# Designing a minibinder against a BlaI family regulator

The target is a bacterial transcriptional regulator of the BlaI family. Its binding site is largely helical, mixing hydrophobic side chains with charged ones.

Target sequence: MAKSKLLPLAEGQLEIMEIVWKGGEVTVGEVWKALSARRRVARNTVQTTLQRLKEQGWLHSRTDSHAHRYRAAVPREATVRNMLRRLVDVVFSGSTEGLLAALLDRRTVSPEEAARIRTLIDRAERKRP

The starting binder has 63 residues and presents two helices to this site.

Starting sequence: SEKEEYKELFEALFKIYEAFKQEYEELKKNNGDKDSEEIKELEKFLKRFKKELNQLMSLFKKQ

Computed backbone of the complex, before any changes:
Amino acid sequence: MAKSKLLPLAEGQLEIMEIVWKGGEVTVGEVWKALSARRRVARNTVQTTLQRLKEQGWLHSRTDSHAHRYRAAVPREATVRNMLRRLVDVVFSGSTEGLLAALLDRRTVSPEEAARIRTLIDRAERKRP
Amino acid sequence: SEKEEYKELFEALFKIYEAFKQEYEELKKNNGDKDSEEIKELEKFLKRFKKELNQLMSLFKKQ
């Protein structure tokens, strides 16, 4: 129960988690190389962020020879579901029916699309202990 | 696919956000310079909505 309420990821932390999810198990250098392809970032900043994500429960690590290797403790799919659940909780006060009604009333989705969206939200809610 | 389902959901949620933002702007226009508690609460709601939605959508922007 306590670990099901991970703190929300900051914008830079989510970017790093995406690299880890894609790579599976990565080193600091591999994450730094992937980020450096798009923007300037210090290697020490990447190292500190990875350590903080581990401390927060987002990553596991192990030592292999001379390198720390990180892997995701929380899968990407579960992270998306948790973010959706938080949005429903914050914006629609936990009312999935209110959300679906708003989508239909504003002609944002068809009934068939609403049924698919209902299924997705129901899956996320069932994982709520 | 599950990825396409999330994309449809996020696009629908963004349209709802835009509708609420338009409602906020109409309320603010009709009230002139008045900063009612209702307008302040709607502004706070919109900021939270946008923040949460942008974070979700960022997971799908690299495609």

All structures and outcomes here are computed, not measured, with each change judged from a modelled interface. Every mutant is made from the running best and compared with it. Changes always refer to the binder, and target residues are labelled as such.

## 1. p.Phe49Met

What does p.Phe49Met do to the strength of the complex?

Prediction: It weakens it. Phe49, in helix 2, rests against target Leu87 and Val91. With flexible methionine replacing the ring, the binder has no reliable placement, so contacts cannot explain the loss. The starting design stays.

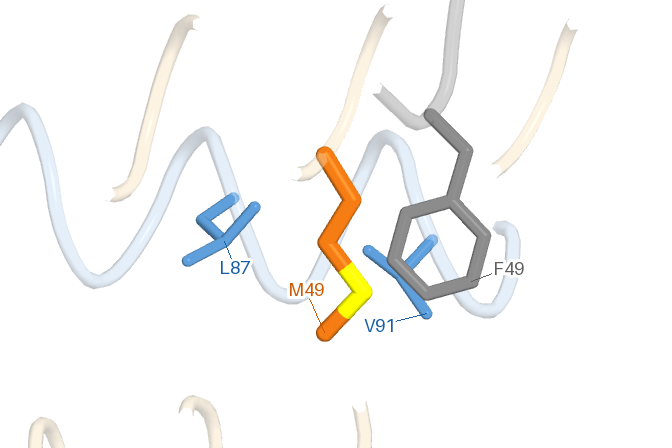
p.Phe49Met near target Leu87 and Val91, with the old side chain gray, the new one orange and target residues blue. Each close-up shows one of several predicted models, with close polar atoms joined by dashes; some don't hold up in repeat predictions, and the text doesn't count them.

## 2. p.Ala12Leu

May I ask whether p.Ala12Leu is bad news for binding?

Prediction: No, it's good news. Ala12, in helix 1, only grazes target Leu103, Thr108 and Val109. Leucine lies against target Glu113, Arg116 and Ile117, probably filling space that a methyl group cannot. Binder Lys15 also gains a salt bridge to target Glu113. This becomes the running best.

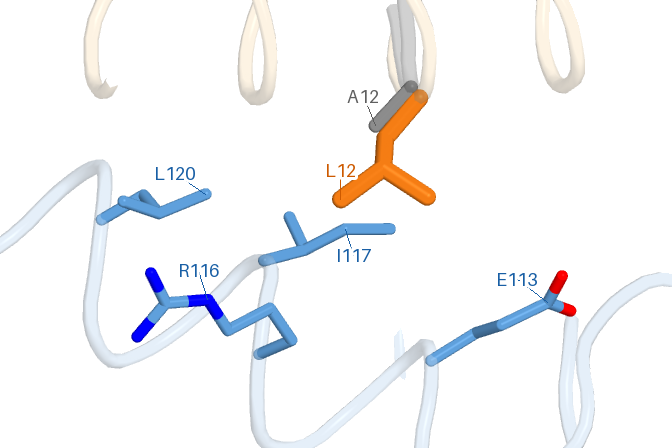
p.Ala12Leu with target Glu113, Arg116, Ile117 and Leu120, the old binder laid onto the new pose.

## 3. p.Leu56Phe

Would p.Leu56Phe make a stronger or a weaker candidate?

Prediction: Much weaker, it seems. Leu56, in helix 2, nestles against target Val80, Met83 and Leu84, whereas phenylalanine hardly reaches them. The rigid ring apparently suits this patch poorly despite being hydrophobic. Leu56 stays.

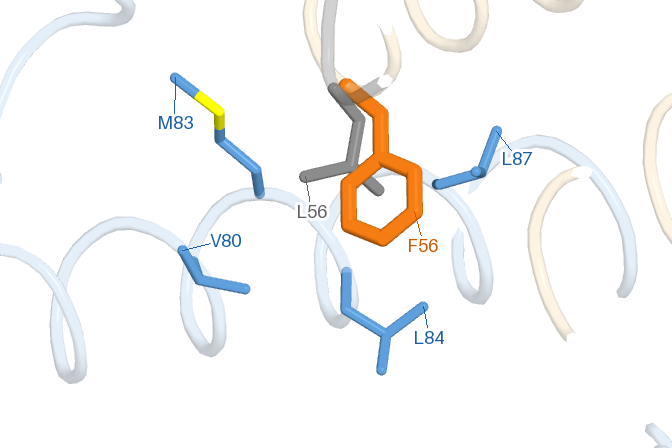
p.Leu56Phe with target Val80, Met83, Leu84 and Leu87.

## 4. p.Lys3Tyr, p.Leu9Glu and p.Glu52Ile

How do p.Lys3Tyr, p.Leu9Glu and p.Glu52Ile alter the interaction?

Prediction: It is greatly diminished. Lys3 has no lasting target contact, Leu9 in helix 1 meets target Leu84, Leu120 and Ile121, and Glu52 in helix 2 pairs with target Arg86. The mutant finds no dependable position. Charge in Leu9's oily surroundings may be costly, but no change is isolated, and none is kept.

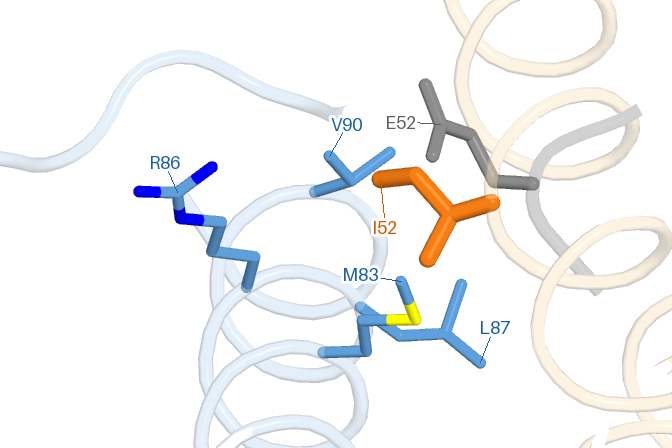
p.Glu52Ile with target Met83, Arg86, Leu87 and Val90.

## 5. p.Lys3Tyr, p.Leu9Glu and p.Leu13Trp

Is the effect of p.Lys3Tyr, p.Leu9Glu and p.Leu13Trp on affinity positive, negative or null?

Prediction: Negative. Tyr3 stays clear of the target, while Glu9 puts a charge beside target Leu84 and Leu120. In helix 1, Leu13 touches target Phe92, whereas tryptophan reaches target Leu87, Val88, Val91 and Leu120. Binder Glu5 loses its salt bridge to target Arg123. Broader contact at position 13 does not rescue the set, which is dropped.

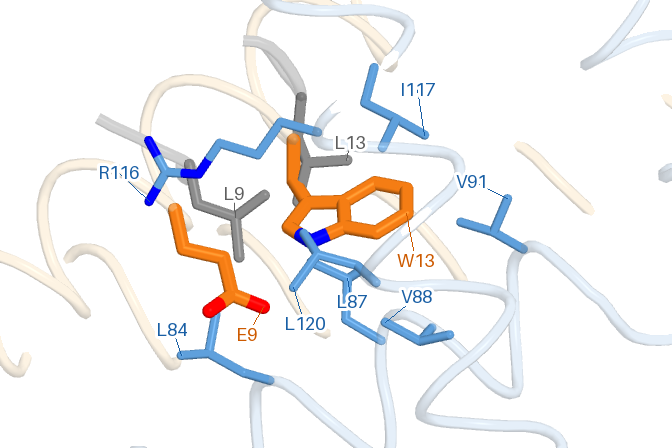
p.Leu13Trp and p.Leu9Glu with target Leu84, Leu87, Val88, Val91 and Leu120.

## 6. p.Leu13Trp and p.Phe49Met

What do p.Leu13Trp and p.Phe49Met do to the strength of the complex?

Prediction: They weaken it greatly. Leu13 and Phe49 cover neighbouring hydrophobic residues, target Phe92, Leu87 and Val91. Reshaping both may spoil the fit, though the mutant's placement is too uncertain to tell. Neither change is kept.

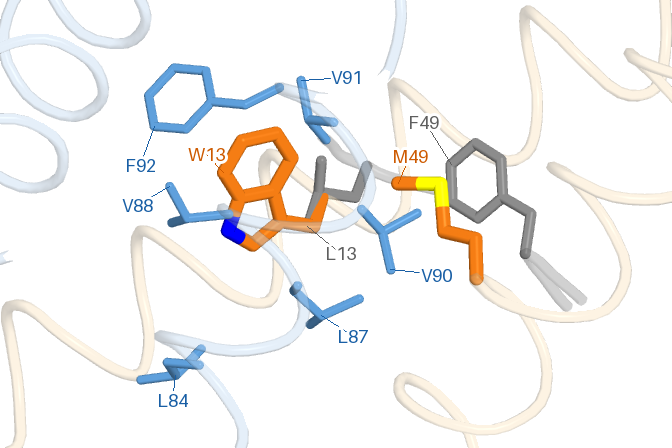
p.Leu13Trp and p.Phe49Met with target Leu87, Val91 and Phe92.

## 7. p.Leu59Arg

Could you tell me whether p.Leu59Arg is bad news for binding?

Prediction: Yes, very bad news. Leu59, late in helix 2, sits against target Leu14, Glu18 and Met83, its backbone hydrogen-bonded to target Arg76. With arginine, no clear binding arrangement emerges. A long, charged side chain probably suits this partly hydrophobic spot poorly, even with a glutamate nearby. Leu59 stays.

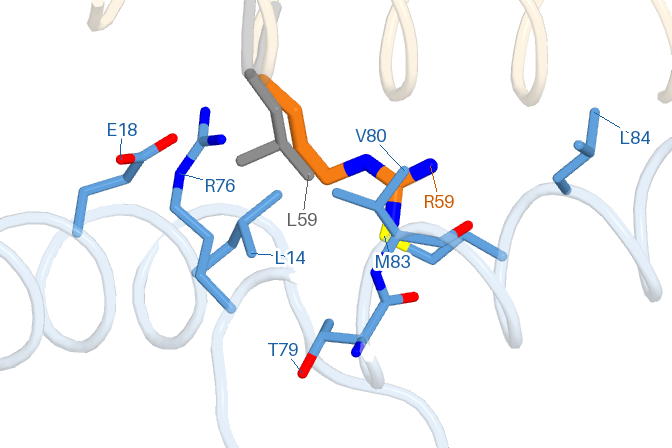
p.Leu59Arg, laid onto the earlier pose, with target Leu14, Glu18, Arg76 and Met83.

## 8. p.Glu23Ile, p.Glu52Val and p.Leu59Lys

Would p.Glu23Ile, p.Glu52Val and p.Leu59Lys make a stronger or a weaker candidate?

Prediction: Far weaker, it seems. The changes remove the acids that pair with target Arg106 (Glu23, in helix 1) and Arg86 (Glu52), and again put positive charge at position 59. The binder cannot be placed reliably, and the blame cannot be divided. All are discarded.

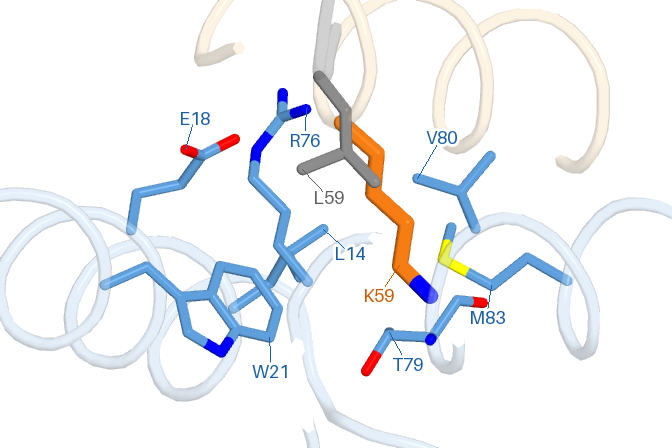
p.Leu59Lys, laid onto the earlier pose, with target Leu14, Glu18, Arg76 and Met83.

## 9. p.Phe49Met and p.Leu59Ile

How do p.Phe49Met and p.Leu59Ile alter the interaction?

Prediction: It is enhanced. Met49 touches target Val90 and Val91, where phenylalanine met Leu87 and Val91. Ile59 retains target Leu14 and Met83 and trades Glu18 and the Arg76 hydrogen bond for Val80, a more hydrophobic setting. Methionine alone hurt the starting design, so its effect may depend on context. Both changes enter the running best, with neither credited separately.

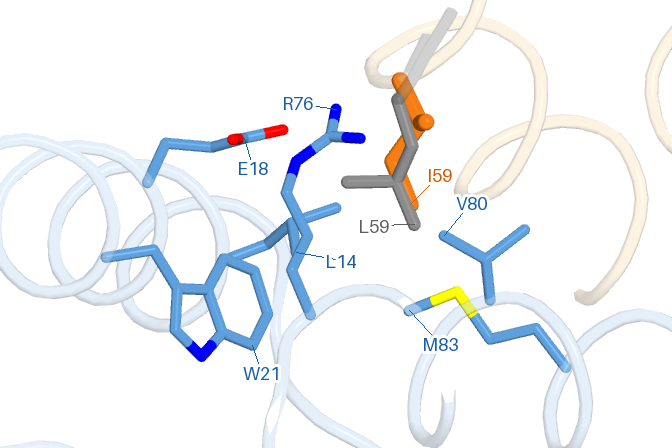
p.Leu59Ile with target Leu14, Glu18, Val80 and Met83.

## 10. p.Lys15Asp, p.Ile16Leu and p.Ile59Thr

Is the effect of p.Lys15Asp, p.Ile16Leu and p.Ile59Thr on affinity positive, negative or null?

Prediction: Strongly negative. In helix 1, Asp15 puts an acid where lysine paired with target Glu113, and Leu16 reshapes a contact with target Leu103. Thr59 offers less hydrophobic surface to target Leu14, Val80 and Met83. Any of these could matter, as no trustworthy arrangement results. The running best stands.

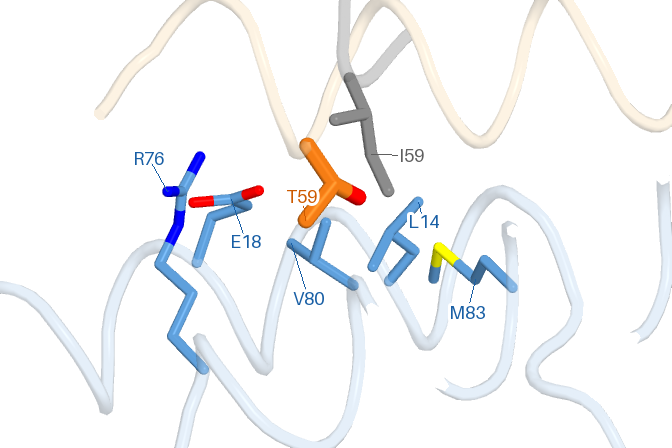
p.Ile59Thr with target Leu14, Val80 and Met83.

## 11. p.Leu13Glu and p.Phe45Tyr

What do p.Leu13Glu and p.Phe45Tyr do to the strength of the complex?

Prediction: They weaken it sharply. Leu13 now lies among target Leu87, Val91 and Phe92, and Phe45 in helix 2 leans on target Val91. Both changes bring polar groups to a greasy surface, which may be why the binder finds no settled position. Neither is kept.

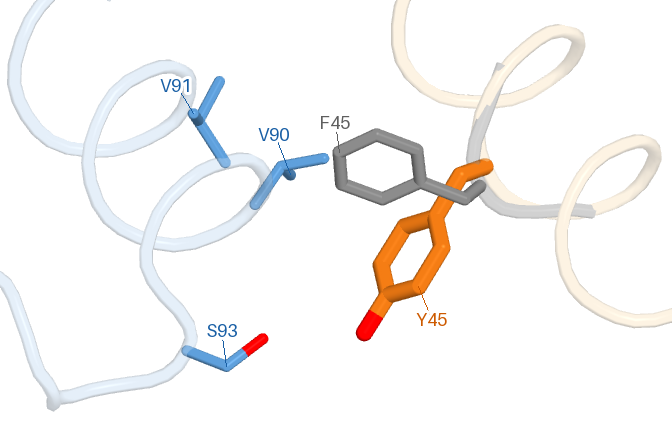
p.Phe45Tyr, laid onto the earlier pose, with target Val90, Val91 and Ser93.

## 12. p.Glu8Arg and p.Leu56Ile

May I ask whether p.Glu8Arg with p.Leu56Ile is bad news for binding?

Prediction: Yes, very much so. Glu8, in helix 1, forms a salt bridge with target Arg116, which arginine would likely repel. Isoleucine moves the branch point of a side chain fitted against target Met83, Leu84 and Leu87. The mutant's placement is uncertain, and either change could be responsible. Both are dropped.

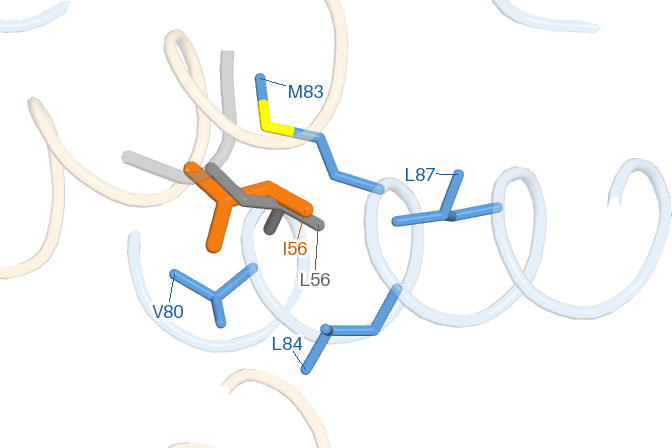
p.Leu56Ile with target Val80, Met83, Leu84 and Leu87.

## 13. p.Gln63Trp

Would p.Gln63Trp make a stronger or a weaker candidate?

Prediction: Stronger, it seems. Gln63, in the loop ending the binder, contacts only target Arg76. Tryptophan also covers target Glu77 and Val80, its broad ring plausibly extending the interface at this edge. Although binder Leu13 loses target Val91 and Phe92, this becomes the running best.

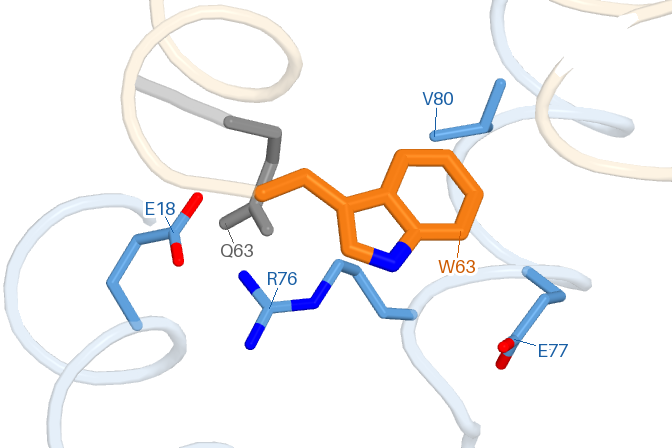
p.Gln63Trp with target Arg76, Glu77 and Val80.

## 14. p.Glu52Ile, p.Asn54Asp and p.Ser58Arg

How do p.Glu52Ile, p.Asn54Asp and p.Ser58Arg, all in helix 2, alter the interaction?

Prediction: It is enhanced. Ile52 gives up the salt bridge to target Arg86 but lies against that residue and target Met83 and Leu87. Ser58 only brushes target Leu14 and Glu18, whereas arginine forms a salt bridge with target Glu11. Position 54 has no lasting contact either way. Added hydrophobic contact and the new charge pair may both help, and all three changes enter the running best.

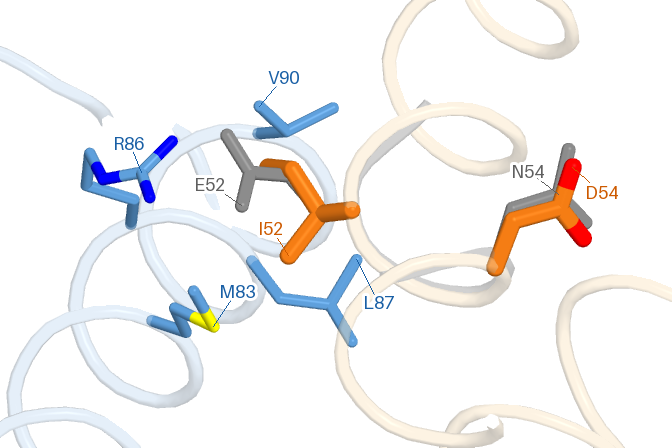
p.Glu52Ile and p.Asn54Asp with target Met83, Arg86, Leu87 and Val90.

## 15. p.Leu9Glu

Is the effect of p.Leu9Glu on affinity positive, negative or null?

Prediction: Negative. Glutamate touches target Leu84 and Leu120 just as leucine does, but holding a charge against them probably costs favourable contact with water. Binder Glu2 also loses its salt bridge to target Lys127. This fits the earlier mutants carrying Glu9, and Leu9 stays.

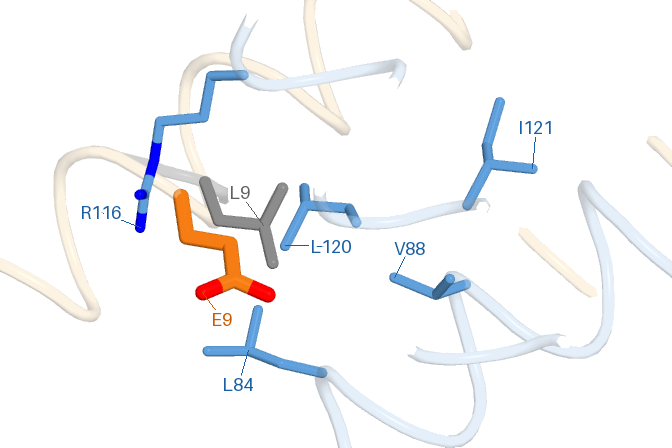
p.Leu9Glu with target Leu84, Val88 and Leu120.

## 16. p.Phe10Leu, p.Arg48Ile and p.Leu53Ile

What do p.Phe10Leu, p.Arg48Ile and p.Leu53Ile do to the strength of the complex?

Prediction: They weaken it. Position 10, in helix 1, only skims the target around Leu84 either way. In helix 2, position 48 still meets target Val90, and position 53 target Leu87. Binder Glu2 loses its pairing with target Lys127, but the contacts otherwise explain little. None is kept.

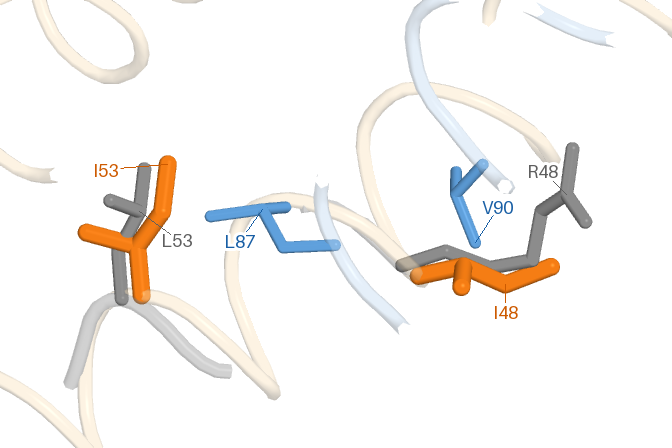
p.Leu53Ile and p.Arg48Ile with target Leu87 and Val90.

## 17. p.Glu41Lys

Could you tell me whether p.Glu41Lys is bad news for binding?

Prediction: No, neither good nor bad. Position 41, in helix 2, makes no lasting target contact with either side chain, which probably explains why reversing its charge matters so little. Glu41 stays.

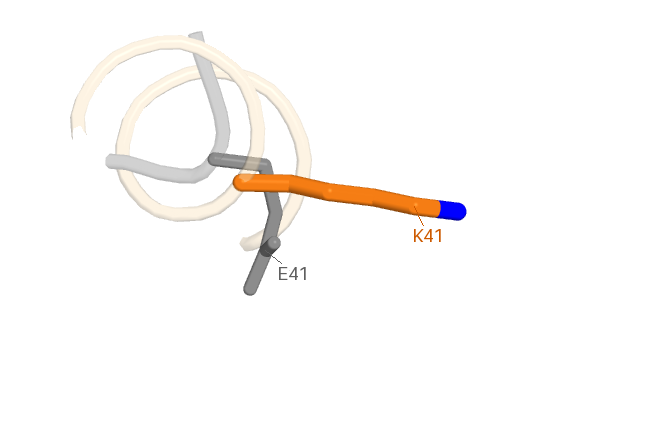
p.Glu41Lys, with no target residue close enough to be drawn.

## What does this target want from a binder?

The best design overall is mutant 14, which carries p.Ala12Leu, p.Phe49Met, p.Glu52Ile, p.Asn54Asp, p.Ser58Arg, p.Leu59Ile and p.Gln63Trp. It is predicted to bind far better than the start, through a confidently modelled interface.

Final sequence: SEKEEYKELFELLFKIYEAFKQEYEELKKNNGDKDSEEIKELEKFLKRMKKILDQLMRIFKKW

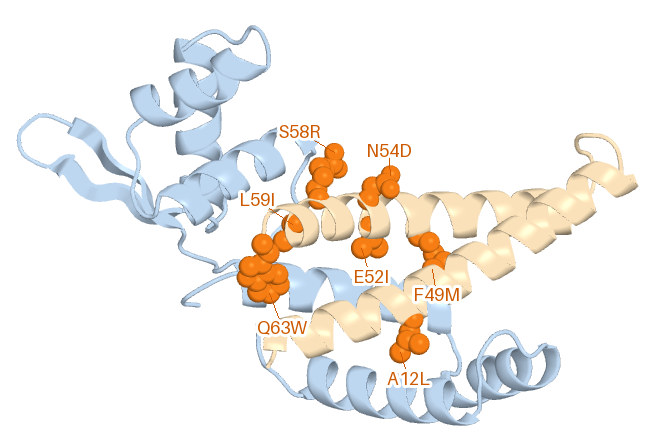
The final complex, with the target pale blue, the binder pale orange and side chains that differ from the start as orange spheres.

The predictions favor a hydrophobic core. In binder helix 1, Leu9 covers target Leu84 and Leu120, Leu12 reaches target Ile117, and Leu13 meets target Leu87. In helix 2, Phe45, Met49, Ile52, Leu56 and Ile59 follow the target surface from Val91 to Val80 and Leu14, with Trp63 covering the edge. Leu12 and Trp63 each help alone, while Met49, Ile52 and Ile59 are supported only in combinations.

Around that core, the favored design pairs opposite charges. Binder Glu2, Glu5, Glu8 and Glu23 face target Lys127, Arg123, Arg116 and Arg106, while binder Lys15 and Arg58 face target Glu113 and Glu11.

The predictions argue most directly against glutamate at binder position 9, phenylalanine at 56 and arginine at 59. Combined changes also suggest avoiding polar groups at 13, 45 and 59 and charge reversals at 8 and 15.